Designing a minibinder against a Zymomonas mobilis response regulator receiver protein

This site mixes hydrophobic side chains with acids, bases and amides, spread over helices and loops. Burying hydrophobic surface is generally favorable, but stripping water from a polar group is costly unless a new partner replaces it. A binder has to manage both at once.

The target is a response regulator receiver protein from Zymomonas mobilis: MASRILIVEDNELNLKLFCDLLRAHNFEVEPVRDGRGMLERAQNFMPELIIMDIQLPHVSGLELITQLKKTERLCHIPVMAVTAYAAPEDEQKIRQAGATSYIAKPISVIRFLEAVKALI

The starting binder is a helical minibinder of 79 residues: SEEHLRRFRRGIRRIMRRARSEEEFSRRANALAREFIRRFREAQGGGSPEAEERYFEMRFPIVNILNEALLEEKRRRAQ

Structure prediction before any mutation:
Amino acid sequence: MASRILIVEDNELNLKLFCDLLRAHNFEVEPVRDGRGMLERAQNFMPELIIMDIQLPHVSGLELITQLKKTERLCHIPVMAVTAYAAPEDEQKIRQAGATSYIAKPISVIRFLEAVKALI
Amino acid sequence: SEEHLRRFRRGIRRIMRRARSEEEFSRRANALAREFIRRFREAQGGGSPEAEERYFEMRFPIVNILNEALLEEKRRRAQ
């Protein structure tokens, strides 16, 4: 069975790009555009990795990571954060929320795939 | 190519000058990115692994330019 990845990203073009790339590498992907329903989607899908865009409308990606790590059924799932901000204090906040790794935009194909494969 | 990306950047700058809001900018910038990706896909021809690889290689720069522009517009409007 293919490894399951849930990806949270509000931008249609970013989301489609990441989903297409992951599916081409034989991952099963659950796309989520609205972070407000992400926890329910994650419990139903039970991913082996969550890719979280930090900059989301209506809800903080950092808060979502915090909530994931407080949820018994989900807290073991590694989270890879994707961020537009790469300053050291942003990395610290992401790590403190419970993310396992992060990548900064702009994103390359090779770096993205390497980061995913390191966490599954 | 580089010319394709330069034309995309020029279009983004034009939208940035004309958009009346962050929402209008986002809508028009995304539409432009979609159009540039579509035109590139049509030019590639079908189906080979090499064509698919080139398609991914072009999409990342377009999306990265879009993301940078969306962030820049957000910052500009916040000032």
């Amino acid at each position: 069975m293919a490894s399951r990845i849930l990806i949270v990203e509000d931008n249609e073009l970013n989301l489609k790009l990441f989903c297409d790339l992951l599916r081409a590498h034989n991952f099963e992907v659950e796309p989520v555009r609205d972070g407000r329903g992400m926890l329910e989607r994650a419990q139903n899908f039970m991913p082996e990795l969550i890719i979280m865009d930090i900059q989301l409308p209506h809800v903080s990606g950092l808060e979502l990571i915090t909530q994931l790590k407080k949820t018994e059924r989900l807290c073991h799932i590694p989270v890879m954060a994707v961020t537009a901000y790469a300053a050291p204090e942003d990395e610290q906040k992401i790590r403190q929320a419970g993310a396992t790794s992060y990548i900064a935009k702009p994103i390359s194909v090779i770096r993205f795939l390497e980061a995913v494969k390191a966490l599954i | 190519s580089e010319e394709h990306l330069r034309r995309f950047r020029r279009g983004i700058r034009r939208i940035m000058r004309r958009a009346r809001s962050e929402e209008e900018f986002s809508r028009r910038a995304n539409a432009l990115a979609r159009e540039f990706i579509r035109r590139f896909r049509e030019a590639q021809g079908g189906g080979s692994p090499e064509a698919e690889e080139r398609y991914f290689e072009m999409r990342f720069p377009i999306v990265n330019i879009l993301n940078e522009a969306l962030l820049e517009e957000k910052r500009r409007r916040a000032q």

Every structure and binding outcome here comes from computation, and nothing was measured. All mutations are in the binder, and each variant is made from and compared with the parent, the best design up to that point.

1. Val63Trp is predicted to weaken binding to the target greatly. Val63, on the binder's third helix, rests against target Leu13, Asn14 and Leu17. With tryptophan there, no reliable binding arrangement emerges, probably because the indole is too bulky for the space. Valine stays.

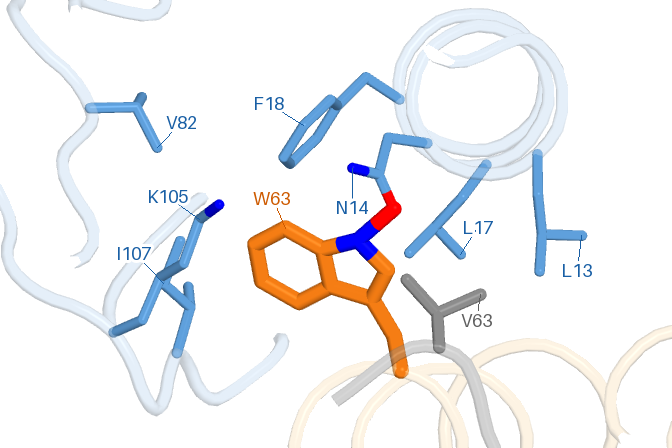
Val63Trp near target Leu13, Asn14, Leu17 and Phe18, with the old side chain gray, the new one orange and target residues blue, as in all close-ups. Dashes in these pictures mark polar contacts in a single prediction; some don't hold up in repeat predictions, and the text doesn't count them.

2. In comparison to the parent, the binder carrying Ile37Leu/Asn64Tyr shows a loss of predicted affinity. Ile37, on the second helix, only grazes target Leu13, and leucine makes no lasting contact. Tyr64, on the third, lies against target Pro106 and Ile107 but loses asparagine's hydrogen bond to the Ile107 backbone, while binder Phe56 and Phe60 shed some contacts. The lost bond is a plausible cause, though the mutations cannot be separated. Neither is kept.

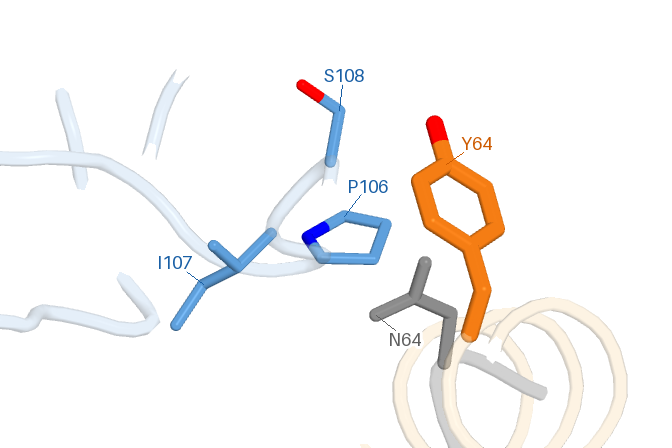
Asn64Tyr beside target Pro106, Ile107 and Ser108.

3. In the Arg59Ile variant, the binder's modelled hold on the target is weaker. Arg59, on the third helix, touches target Leu17 and forms a salt bridge with Asp20, although it also sits near the positive Lys16. Isoleucine keeps only the Leu17 contact. The salt bridge seems to be worth more than relief from the nearby like charge, and arginine remains.

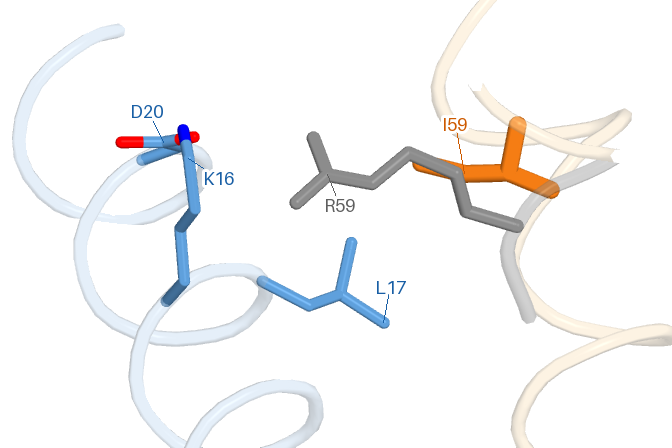
Arg59Ile with target Lys16, Leu17 and Asp20.

4. Consider Asn67Asp. Relative to the parent, predicted affinity is raised. Asn67, on the third helix, hydrogen-bonds to target Asn14 and lies against Lys105. Aspartate preserves both interactions and adds a salt bridge to that lysine, while binder Phe60 gains contact with target Phe112. The gain likely comes from adding a complementary charge with almost no change in shape. This variant becomes the parent.

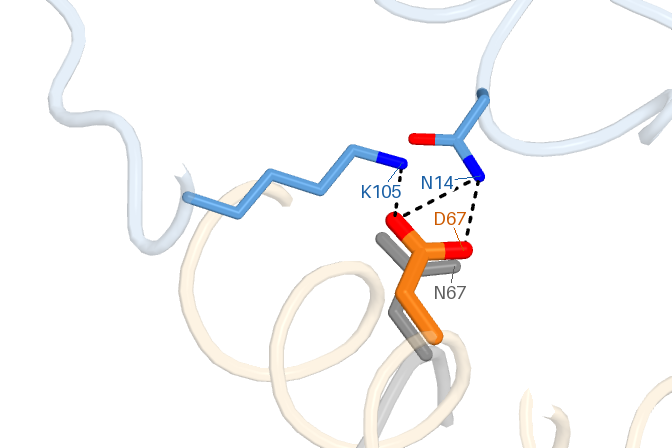
Asn67Asp with target Asn14 and Lys105.

5. Swapping in Phe60Met is expected to leave a much weaker binder. Phe60, on the third helix, sits among target Leu17, Phe18, Leu21, Ile107, Ser108, Val109 and Phe112. Methionine retains only Leu17. It is hydrophobic too, but its thin, flexible chain apparently cannot fill this pocket as a flat ring does. Phe60 stays.

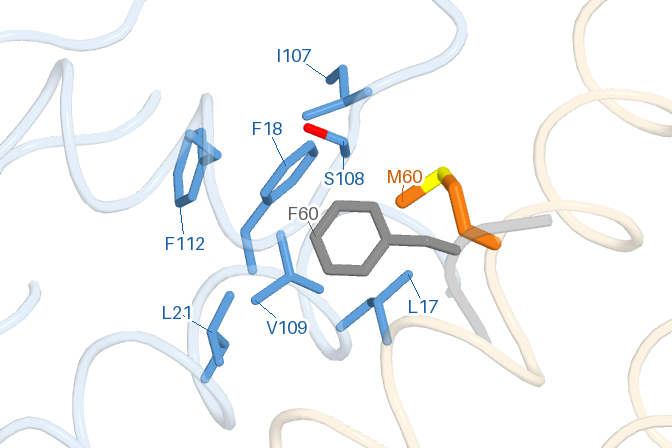
Phe60Met among target Leu17, Phe18, Leu21, Ile107, Val109 and Phe112.

6. Phe56Ala weakens predicted binding. One helical turn from Phe60, Phe56 covers target Leu17, Asp20, Leu21 and Ala24. Alanine reaches only Leu21, and binder Phe60 loses touch with target Phe112. A new contact between binder Glu57 and target Val109 does not appear to make up for the uncovered surface, and the parent stands.

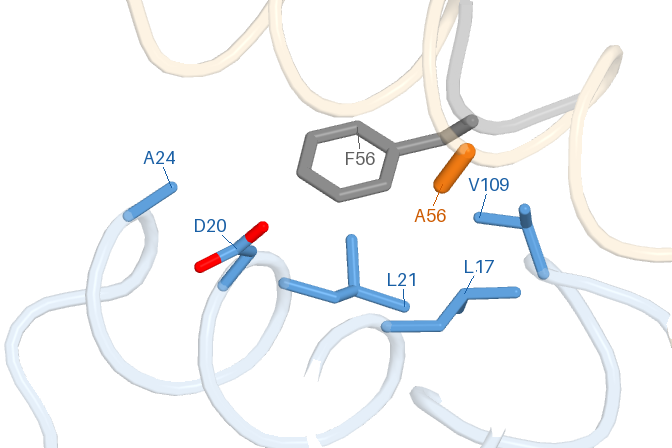
Phe56Ala facing target Leu17, Asp20, Leu21 and Ala24.

7. Compared with the parent, the binder carrying Arg59Trp/Leu66Ala shows a large loss of computed affinity. Tryptophan lies against target Leu13, Lys16 and Leu17 but gives up the salt bridge to Asp20. On the same helix, alanine removes Leu66's light contact with target Asn11 and Leu13. Either change could contribute, and both are dropped.

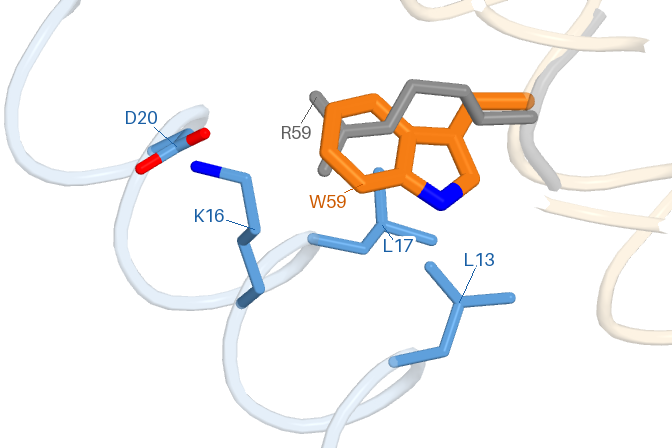
Arg59Trp with target Leu13, Lys16, Leu17 and Asp20.

8. In the Phe56Met/Phe60Tyr variant, the predicted hold on the target is far weaker. Both phenylalanines covered hydrophobic target surface around Leu17 and Leu21, and now the binder finds no dependable placement. Methionine removes a ring, and tyrosine may push a hydroxyl into a nonpolar pocket, but their separate effects are unknown. The parent is retained.

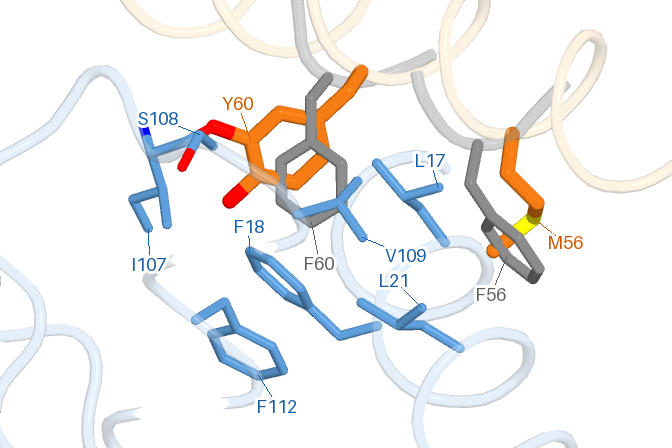
Phe56Met/Phe60Tyr near target Leu17, Phe18, Leu21, Val109 and Phe112.

9. Consider Tyr55Phe/Val63Leu. Modelled affinity is raised relative to the parent. Position 55, on the third helix, makes no persistent target contact with either ring. Leu63 meets the same target residues as valine, Leu13, Asn14 and Leu17, perhaps more snugly, and leucine generally suits a helix better. Binder Arg75 also gains contact and a hydrogen bond with target Tyr85, and binder Arg59 no longer sits close to target Lys16. Neither mutation can take sole credit, and both enter the parent.

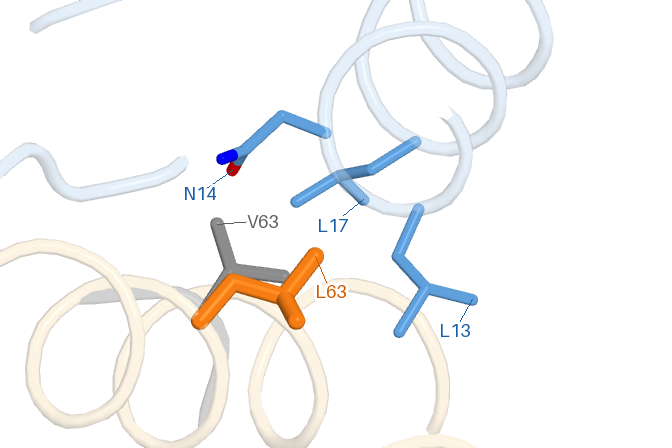
Val63Leu against target Leu13, Asn14 and Leu17.

10. Swapping in Pro61Ala is predicted to give a stronger binder. Neither residue makes steady contact with the target. Binder Arg59 returns to the vicinity of target Lys16 and binder Arg75 stops resting on target Tyr85, so the contacts do not explain the gain. Proline lacks the backbone NH that a helix uses for hydrogen bonding, so alanine may steady the third helix, which carries most of the interface. Ala61 is carried forward.

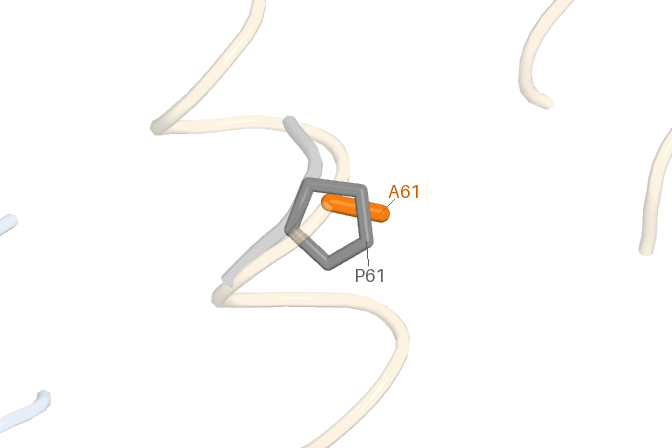
Pro61Ala, with no target residue close enough to be drawn.

11. Phe56Leu/Arg59Val sharply weakens computed binding. Leucine only brushes target Leu17, Leu21 and Val109, where phenylalanine made broad contact. Valine still touches Leu17 but cannot form the salt bridge to Asp20. The losses probably add up, in keeping with the earlier single mutations at these positions. Neither is adopted.

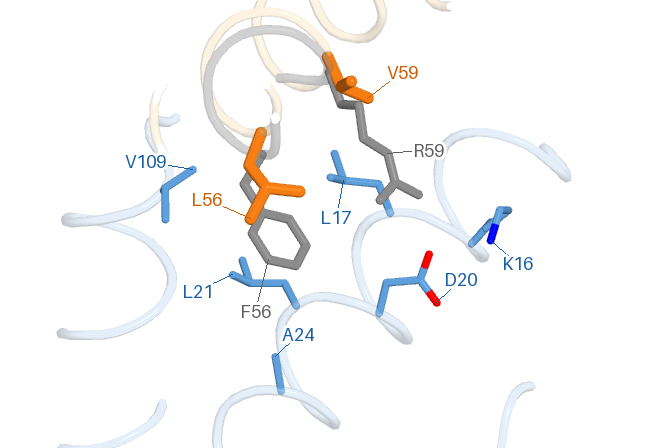
Phe56Leu/Arg59Val facing target Lys16, Leu17, Asp20, Leu21 and Ala24.

12. Against the parent, the binder carrying Arg59Trp shows a loss of predicted affinity. The indole contacts target Lys16, Leu17 and Asp20 but offers the aspartate no countercharge, so bulk seems a poor substitute for the salt bridge. The drop is smaller than in variant 7, hinting that Leu66Ala also hurt there, although the parents differ. Arg59 stays.

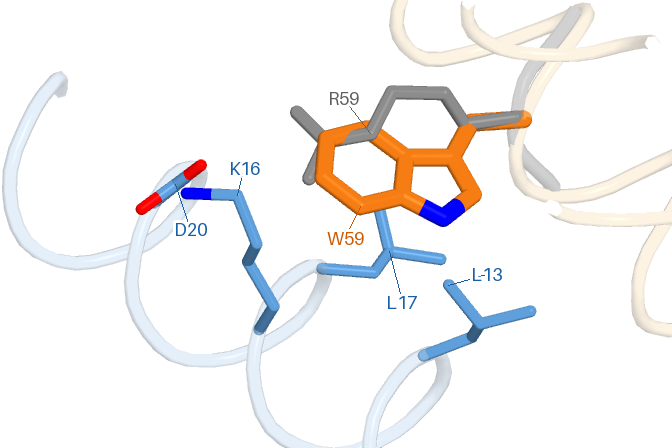
Arg59Trp beside target Lys16, Leu17 and Asp20.

13. In the Leu63Phe/Asp67Pro variant, the binder's hold is expected to be much weaker. Phe63 leaves target Leu13 and reaches toward Phe18, Lys105 and Ile107. Pro67 still touches target Lys105 but loses the salt bridge and the hydrogen bond to Asn14, and it may distort the helix. Binder Phe56 also slips off target Ala24. The ring's own effect cannot be isolated, and both mutations are discarded.

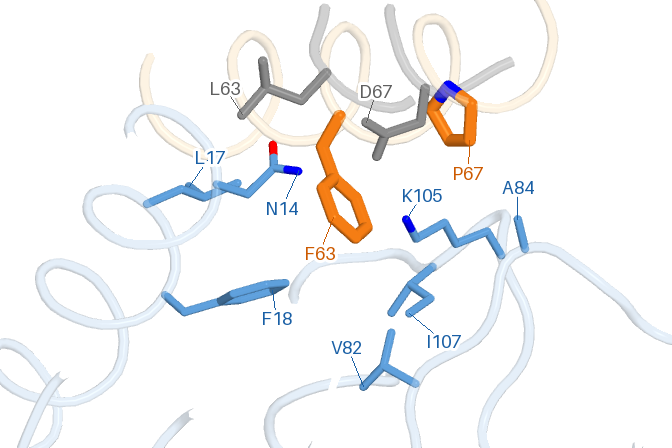
Leu63Phe/Asp67Pro near target Asn14, Leu17, Phe18, Lys105 and Ile107.

14. Consider Glu57Ile. Relative to the parent, predicted affinity is neither appreciably raised nor lowered. Both side chains, on the third helix, merely skim target Val109. This position probably lies too near the rim for a hydrophobic residue to bury useful surface. Glu57 is retained.

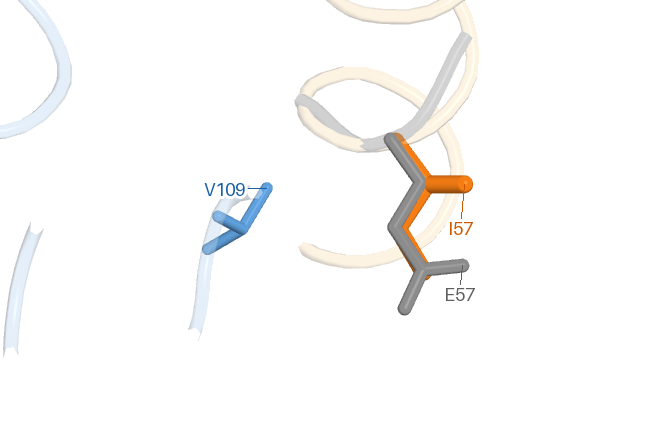
Glu57Ile near target Val109.

15. Swapping in Phe56Tyr/Asn64Asp leaves a weaker binder in the model. Tyrosine keeps most of phenylalanine's contacts, trades target Ala24 for Val109, and hydrogen-bonds to the Asp20 backbone. Asp64 stays against target Pro106 but loses the bond to the Ile107 backbone, perhaps because a carboxylate cannot donate a hydrogen bond as an amide can. That echoes variant 2, though again two mutations are involved. The parent is unchanged.

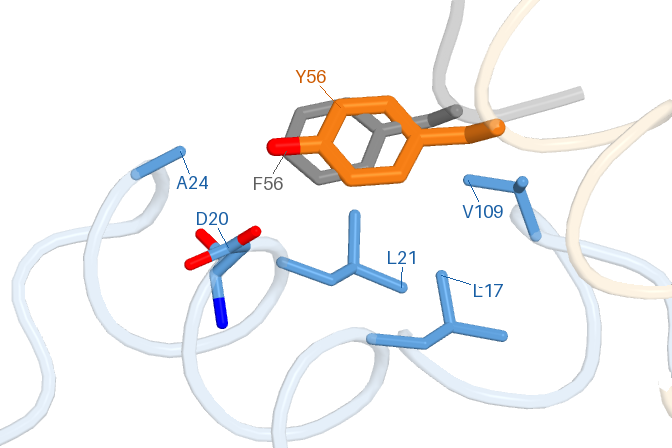
Phe56Tyr with target Leu17, Asp20, Leu21, Ala24 and Val109.

16. Asp67Ile is predicted to weaken binding. Isoleucine still lies against target Lys105, but the salt bridge and the hydrogen bond to Asn14 disappear, as does binder Leu71's contact with target Tyr85. Together with variant 4, this suggests that the position depends on polar pairing more than on simple contact. Aspartate stays.

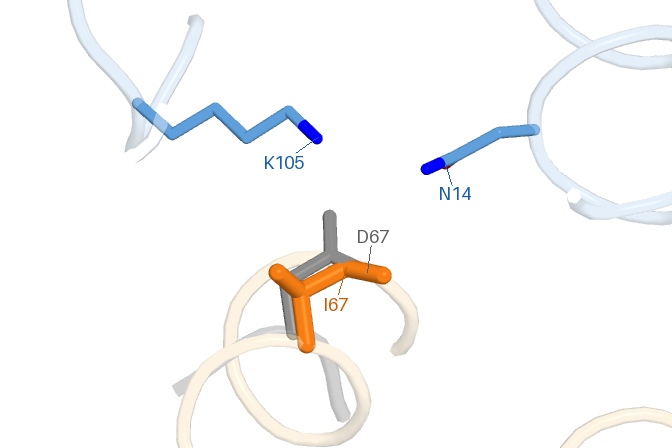
Asp67Ile with target Asn14 and Lys105.

17. In comparison to the parent, the binder carrying Arg59Ile/Phe60His shows a steep loss of modelled affinity. No convincing complex is predicted. Isoleucine removes the charge that paired with target Asp20, and histidine puts a smaller, polar ring where phenylalanine filled the hydrophobic pocket. Arg59Ile alone cost less on an earlier parent, so histidine probably adds to the damage. Neither is kept.

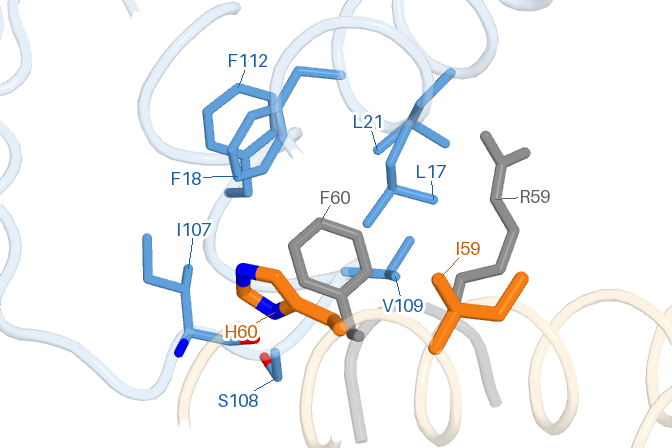
Arg59Ile/Phe60His near target Leu17, Phe18, Leu21, Ile107 and Phe112.

18. In the Ala33Asn variant, the predicted hold on the target is far weaker. Ala33, on the second helix, just grazes target Leu13, whereas asparagine presses against it. Binder Leu63 loses Leu13 and meets target Phe18, and binder Asp67 loses its hydrogen bond to target Asn14. The larger, polar side chain may be nudging the interface out of alignment. Alanine remains.

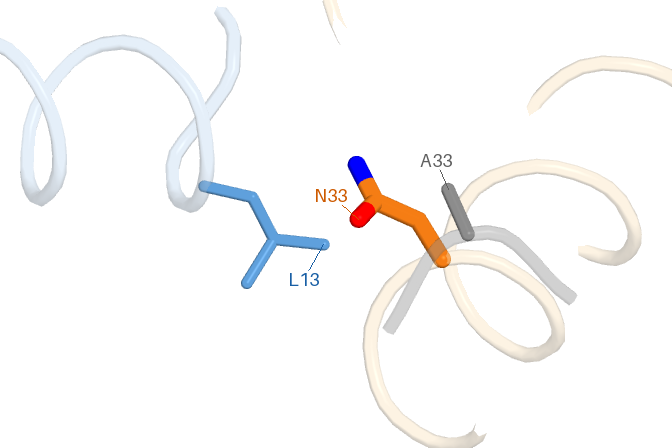
Ala33Asn beside target Leu13.

The best design overall is variant 10, which carries Tyr55Phe/Pro61Ala/Val63Leu/Asn67Asp. It is predicted to bind far better than the starting design, with a confidently modelled interface.

Its sequence is: SEEHLRRFRRGIRRIMRRARSEEEFSRRANALAREFIRRFREAQGGGSPEAEERFFEMRFAILNILDEALLEEKRRRAQ

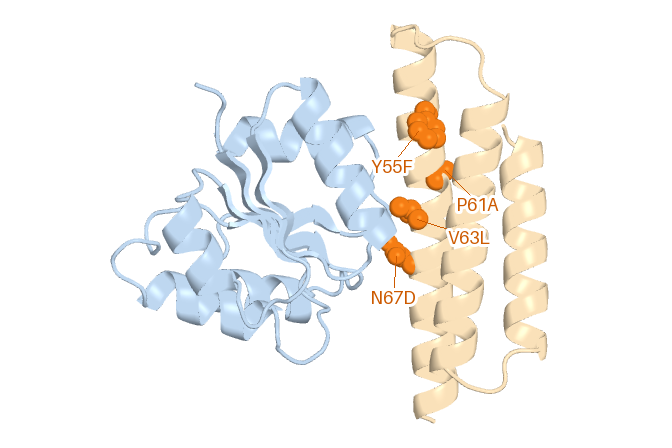
The final complex, with the target pale blue, the binder pale orange and the side chains that differ from the start shown as orange spheres.

For this target, the predictions favor a hydrophobic center carried on the binder's third helix. Phe60 fills the pocket around target Leu17, Phe18, Leu21, Ile107, Val109 and Phe112, and Phe56 covers the adjoining surface out to Ala24. Position 63 appears to suit a medium-sized aliphatic residue, leucine in the best design, against target Leu13 and Leu17.

Around that center, the models prefer matched polar partners: Arg59 for target Asp20, Asp67 for target Lys105 and Asn14, and probably Asn64 for the target Ile107 backbone. Binder Asn30, Arg34 and Leu71 also meet target Asn11, Glu12 and Tyr85, respectively, but their importance is untested.

The predictions argue against shrinking either phenylalanine, crowding position 63 with tryptophan, putting asparagine in place of the small Ala33, or trading a salt bridge for hydrophobic contact. They also favor alanine over proline at position 61, a reminder that a residue need not touch the target to matter.